# Substitutions in a minibinder against Idiomarinaceae Gp37

The binder covers a surface of the Idiomarinaceae Gp37 protein where a helix lies beside a strand and its adjoining loop. Hydrophobic side chains from the helix and strand form a patch there, with charged residues nearby. Nothing here has been tested at the bench: the structures and all effects on binding are computed predictions.

Target sequence: MMRELIEQRLQTLTLDGEPVFQHIESATNLDSVIKNNRIATDTAFVIPMTDRGAADQLNTYQFQQPITTGVGVVIACRSINDRLGSDAIERMESLKVHVRQHLLGWEPSETYEALLFDQGRIVSFSKTAAFWLEQYRSRFTFRGQDHVS

Starting binder, 82 residues: RNFLGLSQEEKREYFDEFIRGNGRLLGMSKEAIDRVIEAFNQRNITSKEELIEFFREFLADYGVPPEELADWFIQWVRESLQ

Predicted structure:
């Protein structure tokens, strides 16, 4: 499943031989990440986003349909002393860059096309943590079951 | 203790800290940060609805609904008071 592939990929993200994220977790949606988490260390959460069929590219012979699949990576950055401004901002910008460099253009499997960056935005912050959502998309071909005979 | 029960001076101090500390995460320029703080300093906000209207007027362009941003700020102040 795409979420597991991204989790495994993020586990290989290192800086100077050390993992960038101390924790990488799966979550069902953005609200569950924001409402239920106190961040002790830098953490990534992988959440599902939207699947969309590509109507203009249907293959009529075997009921094959390209599907654009969306996935979110929520980057949580801890601010220990709340020395507002540069430290938290600089860490978040660094985390974004490393995640994008690691995921953009990466093919998760023979099934999924290389990831493309879709958009990013801040989705929450508190005195102890900021949460940034990175949205990526990929494509795969879904094959309908043969209903003959 | 919550944001709405603070003095207006205390409200201005927490808002200043909130925006200067987090405004760049929202995508605000330094000039936008200064303008929003000055605008807040001229207001006498006494309700959550007035806070939401302030965020709608001055911070709508940054991709966060004003009700959500108001909730974030109120919670941020609550954490500061603990």
């Amino acid at each position: 499943m795409m979420r597991e592939l991204i989790e495994q990929r993020l586990q290989t993200l290192t800086l100077d031989g050390e993992p960038v994220f101390q924790h990488i977790e799966s979550a069902t949606n953005l609200d569950s990440v924001i409402k239920n988490n106190r961040i002790a260390t830098d953490t990534a959460f992988v959440i599902p986003m939207t699947d969309r069929g590509a109507a203009d590219q249907l293959n009529t012979y075997q009921f094959q349909q390209p599907i654009t699949t969306g996935v979110g990576v929520v980057i949580a950055c801890r601010s220990i002393n709340d020395r507002l401004g540069s430290d938290a901002i600089e860490r978040m910008e660094s985390l974004k860059v490393h995640v994008r460099q690691h995921l953009l253009g990466w093919e998760p499997s023979e099934t999924y096309e290389a990831l493309l960056f879709d958009q990013g935005r801040i989705v929450s912050f508190s005195k102890t943590a900021a949460f940034w959502l990175e949205q990526y998309r990929s494509r795969f071909t879904f094959r309908g079951q043969d209903h003959v005979s | 203790r919550n944001f709405l029960g603070l003095s207006q001076e205390e409200k201005r101090e927490y808002f200043d800290e909130f925006i200067r500390g987090n405004g760049r995460l929202l995508g605000m320029s330094k000039e936008a940060i200064d303008r929003v703080i000055e605008a807040f300093n001229q207001r006498n906000i006494t309700s959550k609805e007035e806070l939401i209207e302030f965020f709608r007027e001055f911070l709508a362009d940054y991709g966060v609904p004003p009700e959500e941003l108001a909730d974030w700020f109120i919670q941020w102040v609550r954490e500061s008071l603990q």

At the start, binder helix 1 places F18, N22 and L26 against target F125, R24 against target I89, and L25 against target I89 and M92, while its E17 forms a salt bridge with target K127. On binder helix 4, W72 lies along target V123, S124 and F125, and W76 covers target S126 and K127. Binder E79 and S80 both hydrogen-bond to that lysine, E79 to its backbone.

## Trial 1: G21L, R24E and W72A

Together, G21L, R24E and W72A rank lower than the starting design, which remains the running best. The variant has no reliable placement on the target. Alanine removes the ring that covers target V123 to F125, glutamate reverses a charge beside target I89, and leucine adds bulk where glycine makes no steady contact. Any of these could contribute.

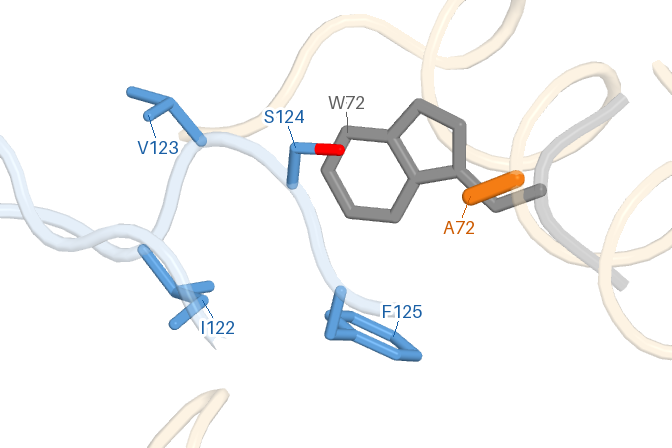
Binder W72A beside target I122, V123, S124 and F125, with the old side chain in gray, the new one in orange and target residues in blue. Dashes in these pictures mark polar contacts in a single prediction; the text goes by what most predictions agree on, which may be fewer bonds.

## Trial 2: L25T, W72A and S80K

The combination of L25T, W72A and S80K also ranks lower than the start, and its bound position is uncertain. The first two substitutions reduce the nonpolar surface offered to the target's helix and strand. The third puts a positive charge where serine hydrogen-bonds to target K127, possibly causing repulsion.

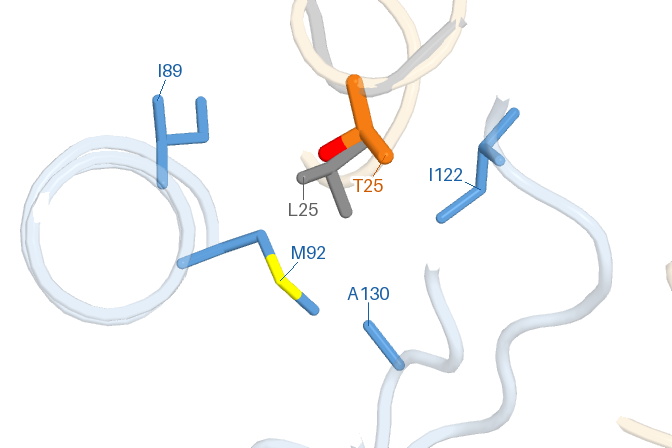
Binder L25T, laid onto the earlier design's pose, with target I89, M92, I122 and A130.

## Trial 3: L25I

On its own, L25I ranks lower than the start. Leucine rests on target I89 and M92, whereas the variant yields no dependable contacts. Isoleucine is similarly hydrophobic but branches closer to the backbone, a shape that may fit less well among the starting design's side chains.

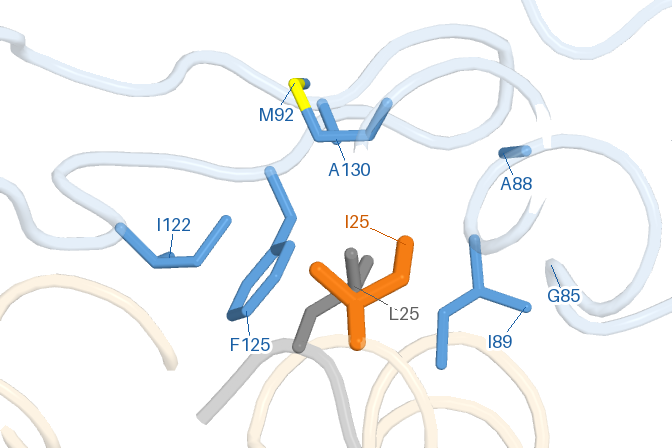
Binder L25I among target residues including I89, M92, I122 and F125.

## Trial 4: E17R

With E17R, the design ranks lower than the start. The glutamate's salt bridge to target K127 cannot survive the charge reversal, and no well-defined complex is predicted. Arginine is probably unsuited to this positively charged edge of the site.

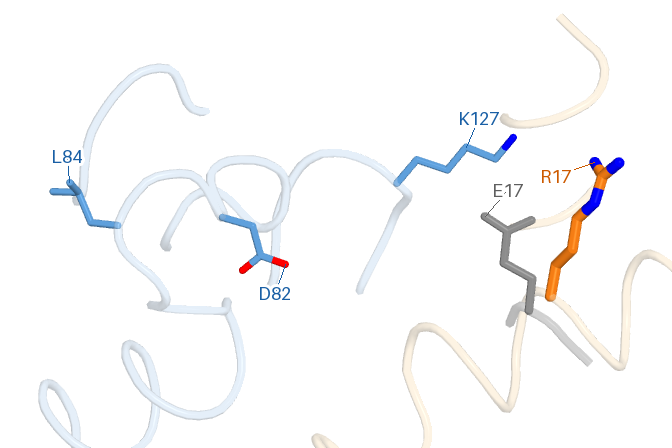
Binder E17R with target D82, L84 and K127.

## Trial 5: G21N, W72H and W76Y

A variant carrying G21N, W72H and W76Y ranks lower, so the start is still the running best. Both tryptophans along target V123 to K127 become smaller, more polar rings, and binder position 21 gains a polar side chain. Poorer coverage of the strand is plausible, but the placement is too uncertain to confirm it.

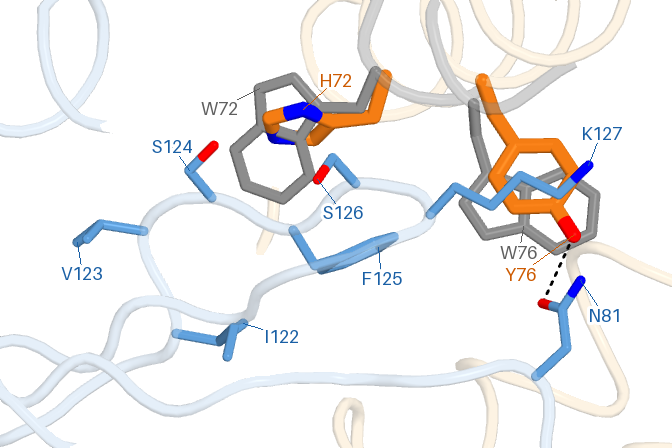
Binder W72H and W76Y with target N81 and I122 through K127.

## Trial 6: N22Y

N22Y ranks higher than the start and becomes the running best. Asparagine packs against target F125; tyrosine keeps that contact and also reaches target I122. Its ring probably suits these nonpolar side chains better than a small polar amide does.

Neighboring binder residues adjust as well. R24 gains a salt bridge with target E90, the backbone of L25 gains a hydrogen bond to target K96, and L26 shifts from target F125 to I122. The benefit may therefore extend beyond the ring itself.

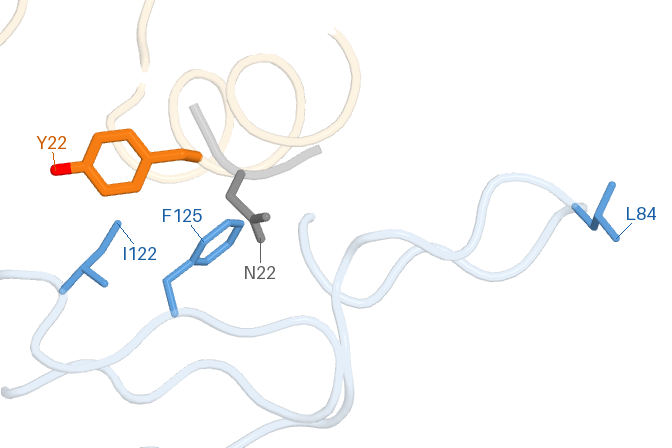
Binder N22Y with target L84, I122 and F125.

## Trial 7: L25T, L26V and W76E

Adding L25T, L26V and W76E gives a design that ranks far lower than the running best. Beforehand, binder L25 touches target I89, M92, I122 and F125, binder L26 meets target I122, and binder W76 covers target F125 to K127. All the replacements are smaller and two are more polar, so lost hydrophobic packing may explain why no clear binding mode emerges.

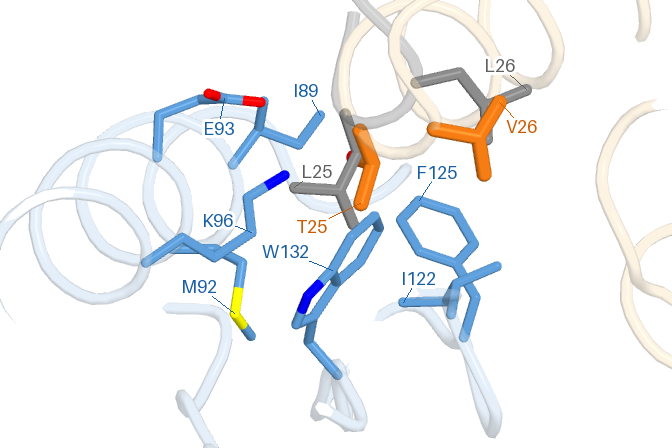
Binder L25T and L26V with target residues including I89, M92, K96, I122 and F125.

## Trial 8: W72F

W72F alone ranks far lower than the running best. Tryptophan spans target I122 to F125, and the phenylalanine variant cannot be positioned reliably. Phenylalanine is aromatic but smaller and lacks the indole NH. In this particular sequence, keeping an aromatic ring is apparently not enough.

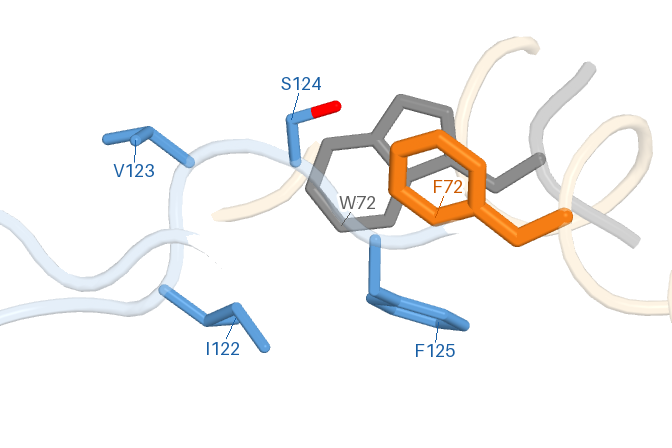
Binder W72F with target I122, V123, S124 and F125.

## Trial 9: F18E, G21F and W76N

The design with F18E, G21F and W76N ranks far lower, and its interface is unresolved. Binder F18 and W76 both lean on target F125, and polar replacements would be poor partners for that ring. Phenylalanine might also crowd the spot where binder G21 only grazes target I89 and F125. These effects cannot be separated.

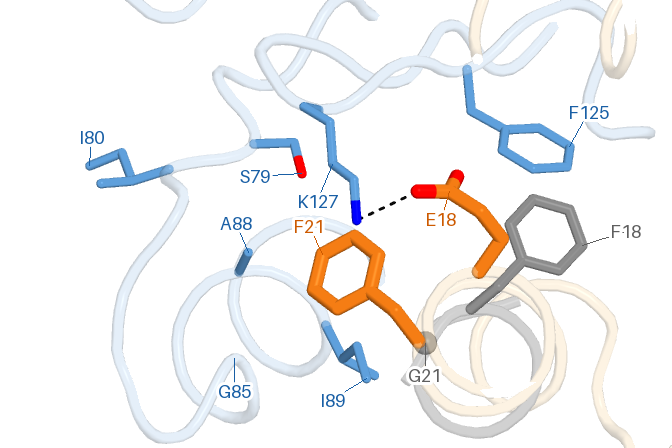
Binder G21F and F18E with target residues including I80, I89, F125 and K127.

## Trial 10: R24K

R24K ranks about level with the running best and is not kept. Lysine preserves the positive charge and the packing against target I89. The salt bridge to target E90 disappears, as does the hydrogen bond from the binder's L25 backbone to target K96, suggesting that neither is decisive here.

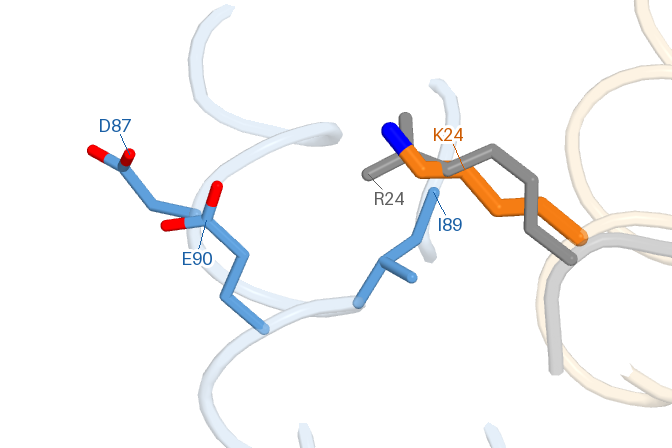
Binder R24K with target D87, I89 and E90.

## Trial 11: Y22V, W72L and E79W

Combining Y22V, W72L and E79W sends the design far lower in rank, with no trustworthy docked arrangement. Binder positions 22 and 72 lose the rings that meet target I122 and F125. Binder position 79 trades a carboxylate that hydrogen-bonds to the target's K127 backbone for a bulky indole. Each loss is a plausible cause.

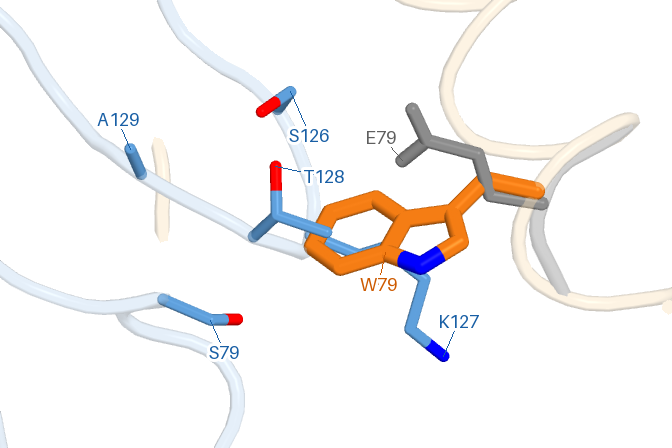
Binder E79W, laid onto the earlier design's pose, with target S79 and S126 through A129.

## Trial 12: R1H

R1H leaves the rank essentially unchanged, and the N22Y design remains the running best. Neither arginine nor histidine makes steady contact with the target from this terminal loop, which is consistent with the neutral result.

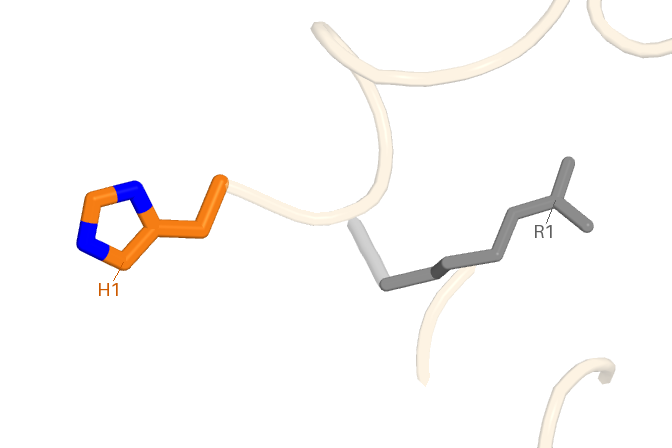
Binder R1H, with the old binder laid onto the new pose and no target residue close enough to draw.

## Trial 13: L25I and E68M

The pair L25I and E68M ranks higher, and both are carried forward. Isoleucine retains leucine's contacts with target I89, I122 and F125 and the backbone hydrogen bond to target K96, while exchanging target M92 for W132. Binder position 68, on helix 4, has no steady target contact before or after.

L25I alone ranks lower in trial 3, so its effect appears to depend on context. Binder Y22 may change how isoleucine fits, or E68M may help indirectly. Neither new substitution can take the credit alone.

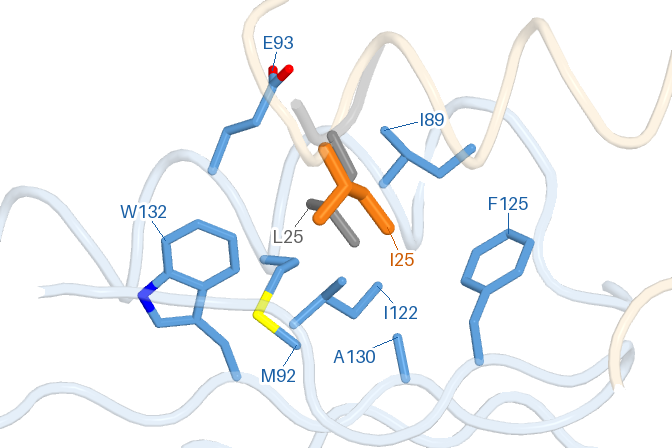
Binder L25I with target residues including I89, M92, I122, F125 and W132.

## Trial 14: E17R

Applied to the new running best, E17R ranks far lower. It again removes the salt bridge with target K127 and leaves the binder without a convincing position. Agreement with trial 4 strengthens the inference that a positive charge is unfavorable here.

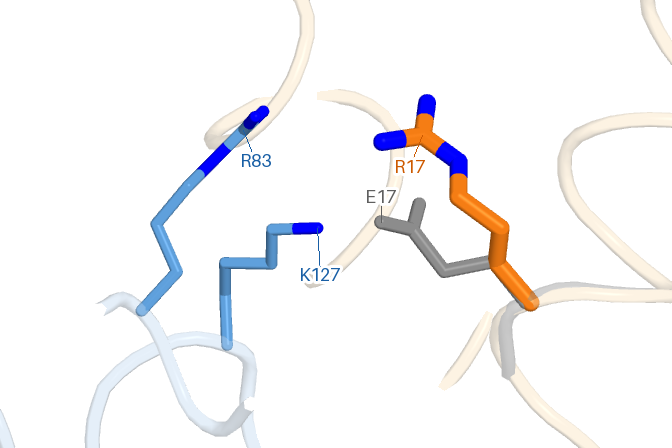
Binder E17R, laid onto the earlier design's pose, with target R83 and K127.

## Trial 15: G21A, L69H and W72F

With G21A, L69H and W72F, the design ranks higher and becomes the running best. Alanine, like glycine, only brushes target I89 and F125, and it adds a light touch on target I80. Binder position 69 makes no steady target contact as either residue. Phenylalanine keeps tryptophan's contacts with target I122, S124 and F125 but gives up V123.

These contacts do not explain the contrast with W72F alone in trial 8. Alanine favors helices more than glycine does and may steady binder helix 1, but L69H or the substitutions inherited from trial 13 could also matter.

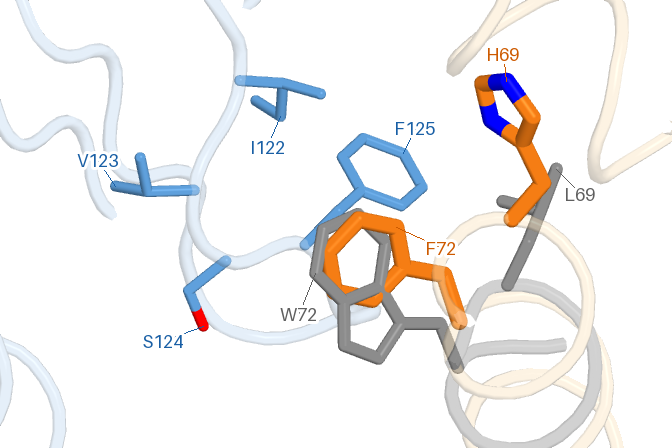
Binder W72F and L69H with target I122, V123, S124 and F125.

## Trial 16: G63W

G63W ranks far lower than the running best. The glycine sits in a binder loop at the fringe of the site, just grazing target R121, and the variant gives no credible complex. Glycine allows backbone angles that other residues resist, so tryptophan may distort the loop or simply lack room.

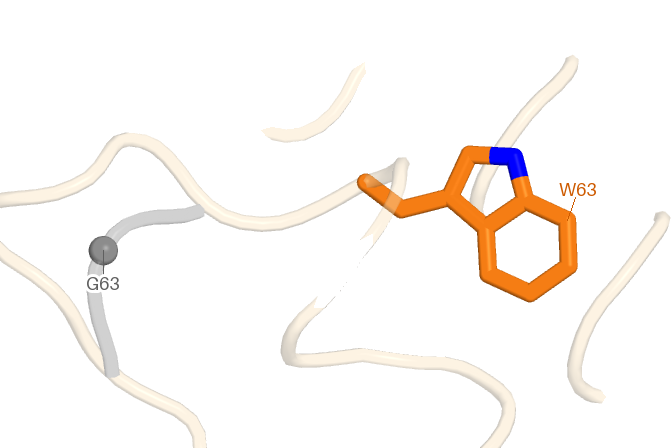
Binder G63W, laid onto the earlier design's pose, with no target residue close enough to draw.

## Trial 17: L59F

The design ranks higher with L59F, which joins the running best. Neither side chain makes steady target contact from this binder loop position, yet the interface shifts. Binder E17 switches its salt bridge from target K127 to R83, and binder I25 loses contact with target F125 and W132. The larger ring may alter packing within the binder, but the contacts do not establish why the rank rises.

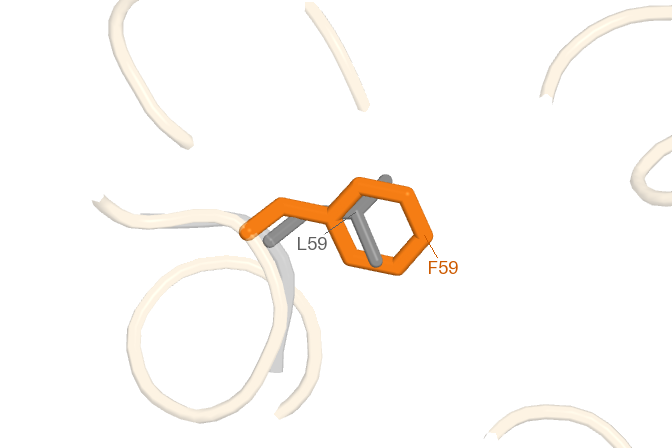
Binder L59F, with no target residue close enough to draw.

## Trial 18: F18L

F18L ranks far lower and is discarded. Leucine still lies against target F125, as phenylalanine does, so no lost partner accounts for the drop. A broad aromatic ring probably fits against the target's phenylalanine better than a branched aliphatic group does, or better supports neighboring binder side chains.

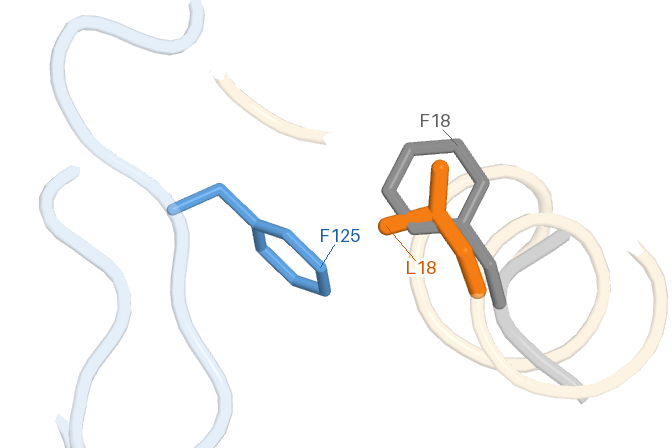
Binder F18L with target F125.

## The final design and what the target favors

The best design overall is that of trial 17, which carries G21A, N22Y, L25I, L59F, E68M, L69H and W72F. It ranks far higher than the start, and its interface is predicted with confidence.

Final binder sequence: RNFLGLSQEEKREYFDEFIRAYGRILGMSKEAIDRVIEAFNQRNITSKEELIEFFREFFADYGVPPEMHADFFIQWVRESLQ

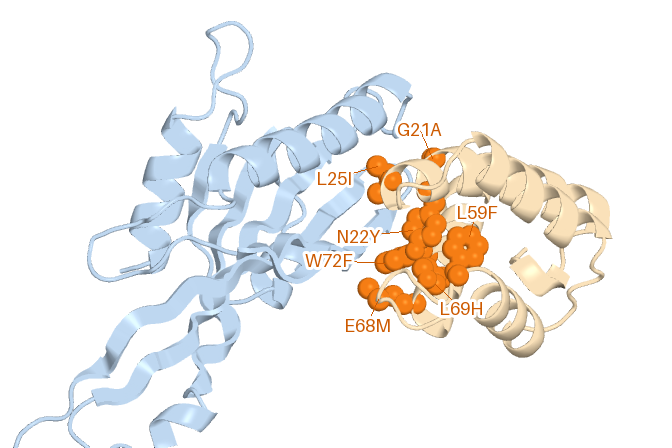
The whole final complex, with the target in pale blue, the binder in pale orange and side chains that differ from the start as orange spheres.

The predictions favor a binder that surrounds target F125 with aromatic rings, supplied here by F18, Y22, F72 and W76. Binder Y22 and F72 also reach target I122. The clearest evidence comes from single substitutions, which favor phenylalanine over leucine at binder position 18 and tyrosine over asparagine at 22. Aliphatic residues complete the patch, with binder I25 on target I89 and M92 in the final model and binder L26 on target I122. The choices of leucine or isoleucine at 25 and tryptophan or phenylalanine at 72 appear to depend on the surrounding sequence.

At the rim, the predictions favor an acidic residue at binder position 17, near target R83 and K127. Binder R24 packs against target I89 and pairs with target E90 and E93, although lysine serves about as well where tested. Binder E79 and S80 keep their hydrogen bonds to target K127, but neither is tested alone. Away from the interface, phenylalanine is favored over leucine at binder position 59.

The predictions disfavor arginine at binder position 17 and tryptophan in place of the loop glycine at 63. They also disfavor every tested combination that removes the aromatic ring at binder position 18, 22, 72 or 76, or puts polar threonine at 25.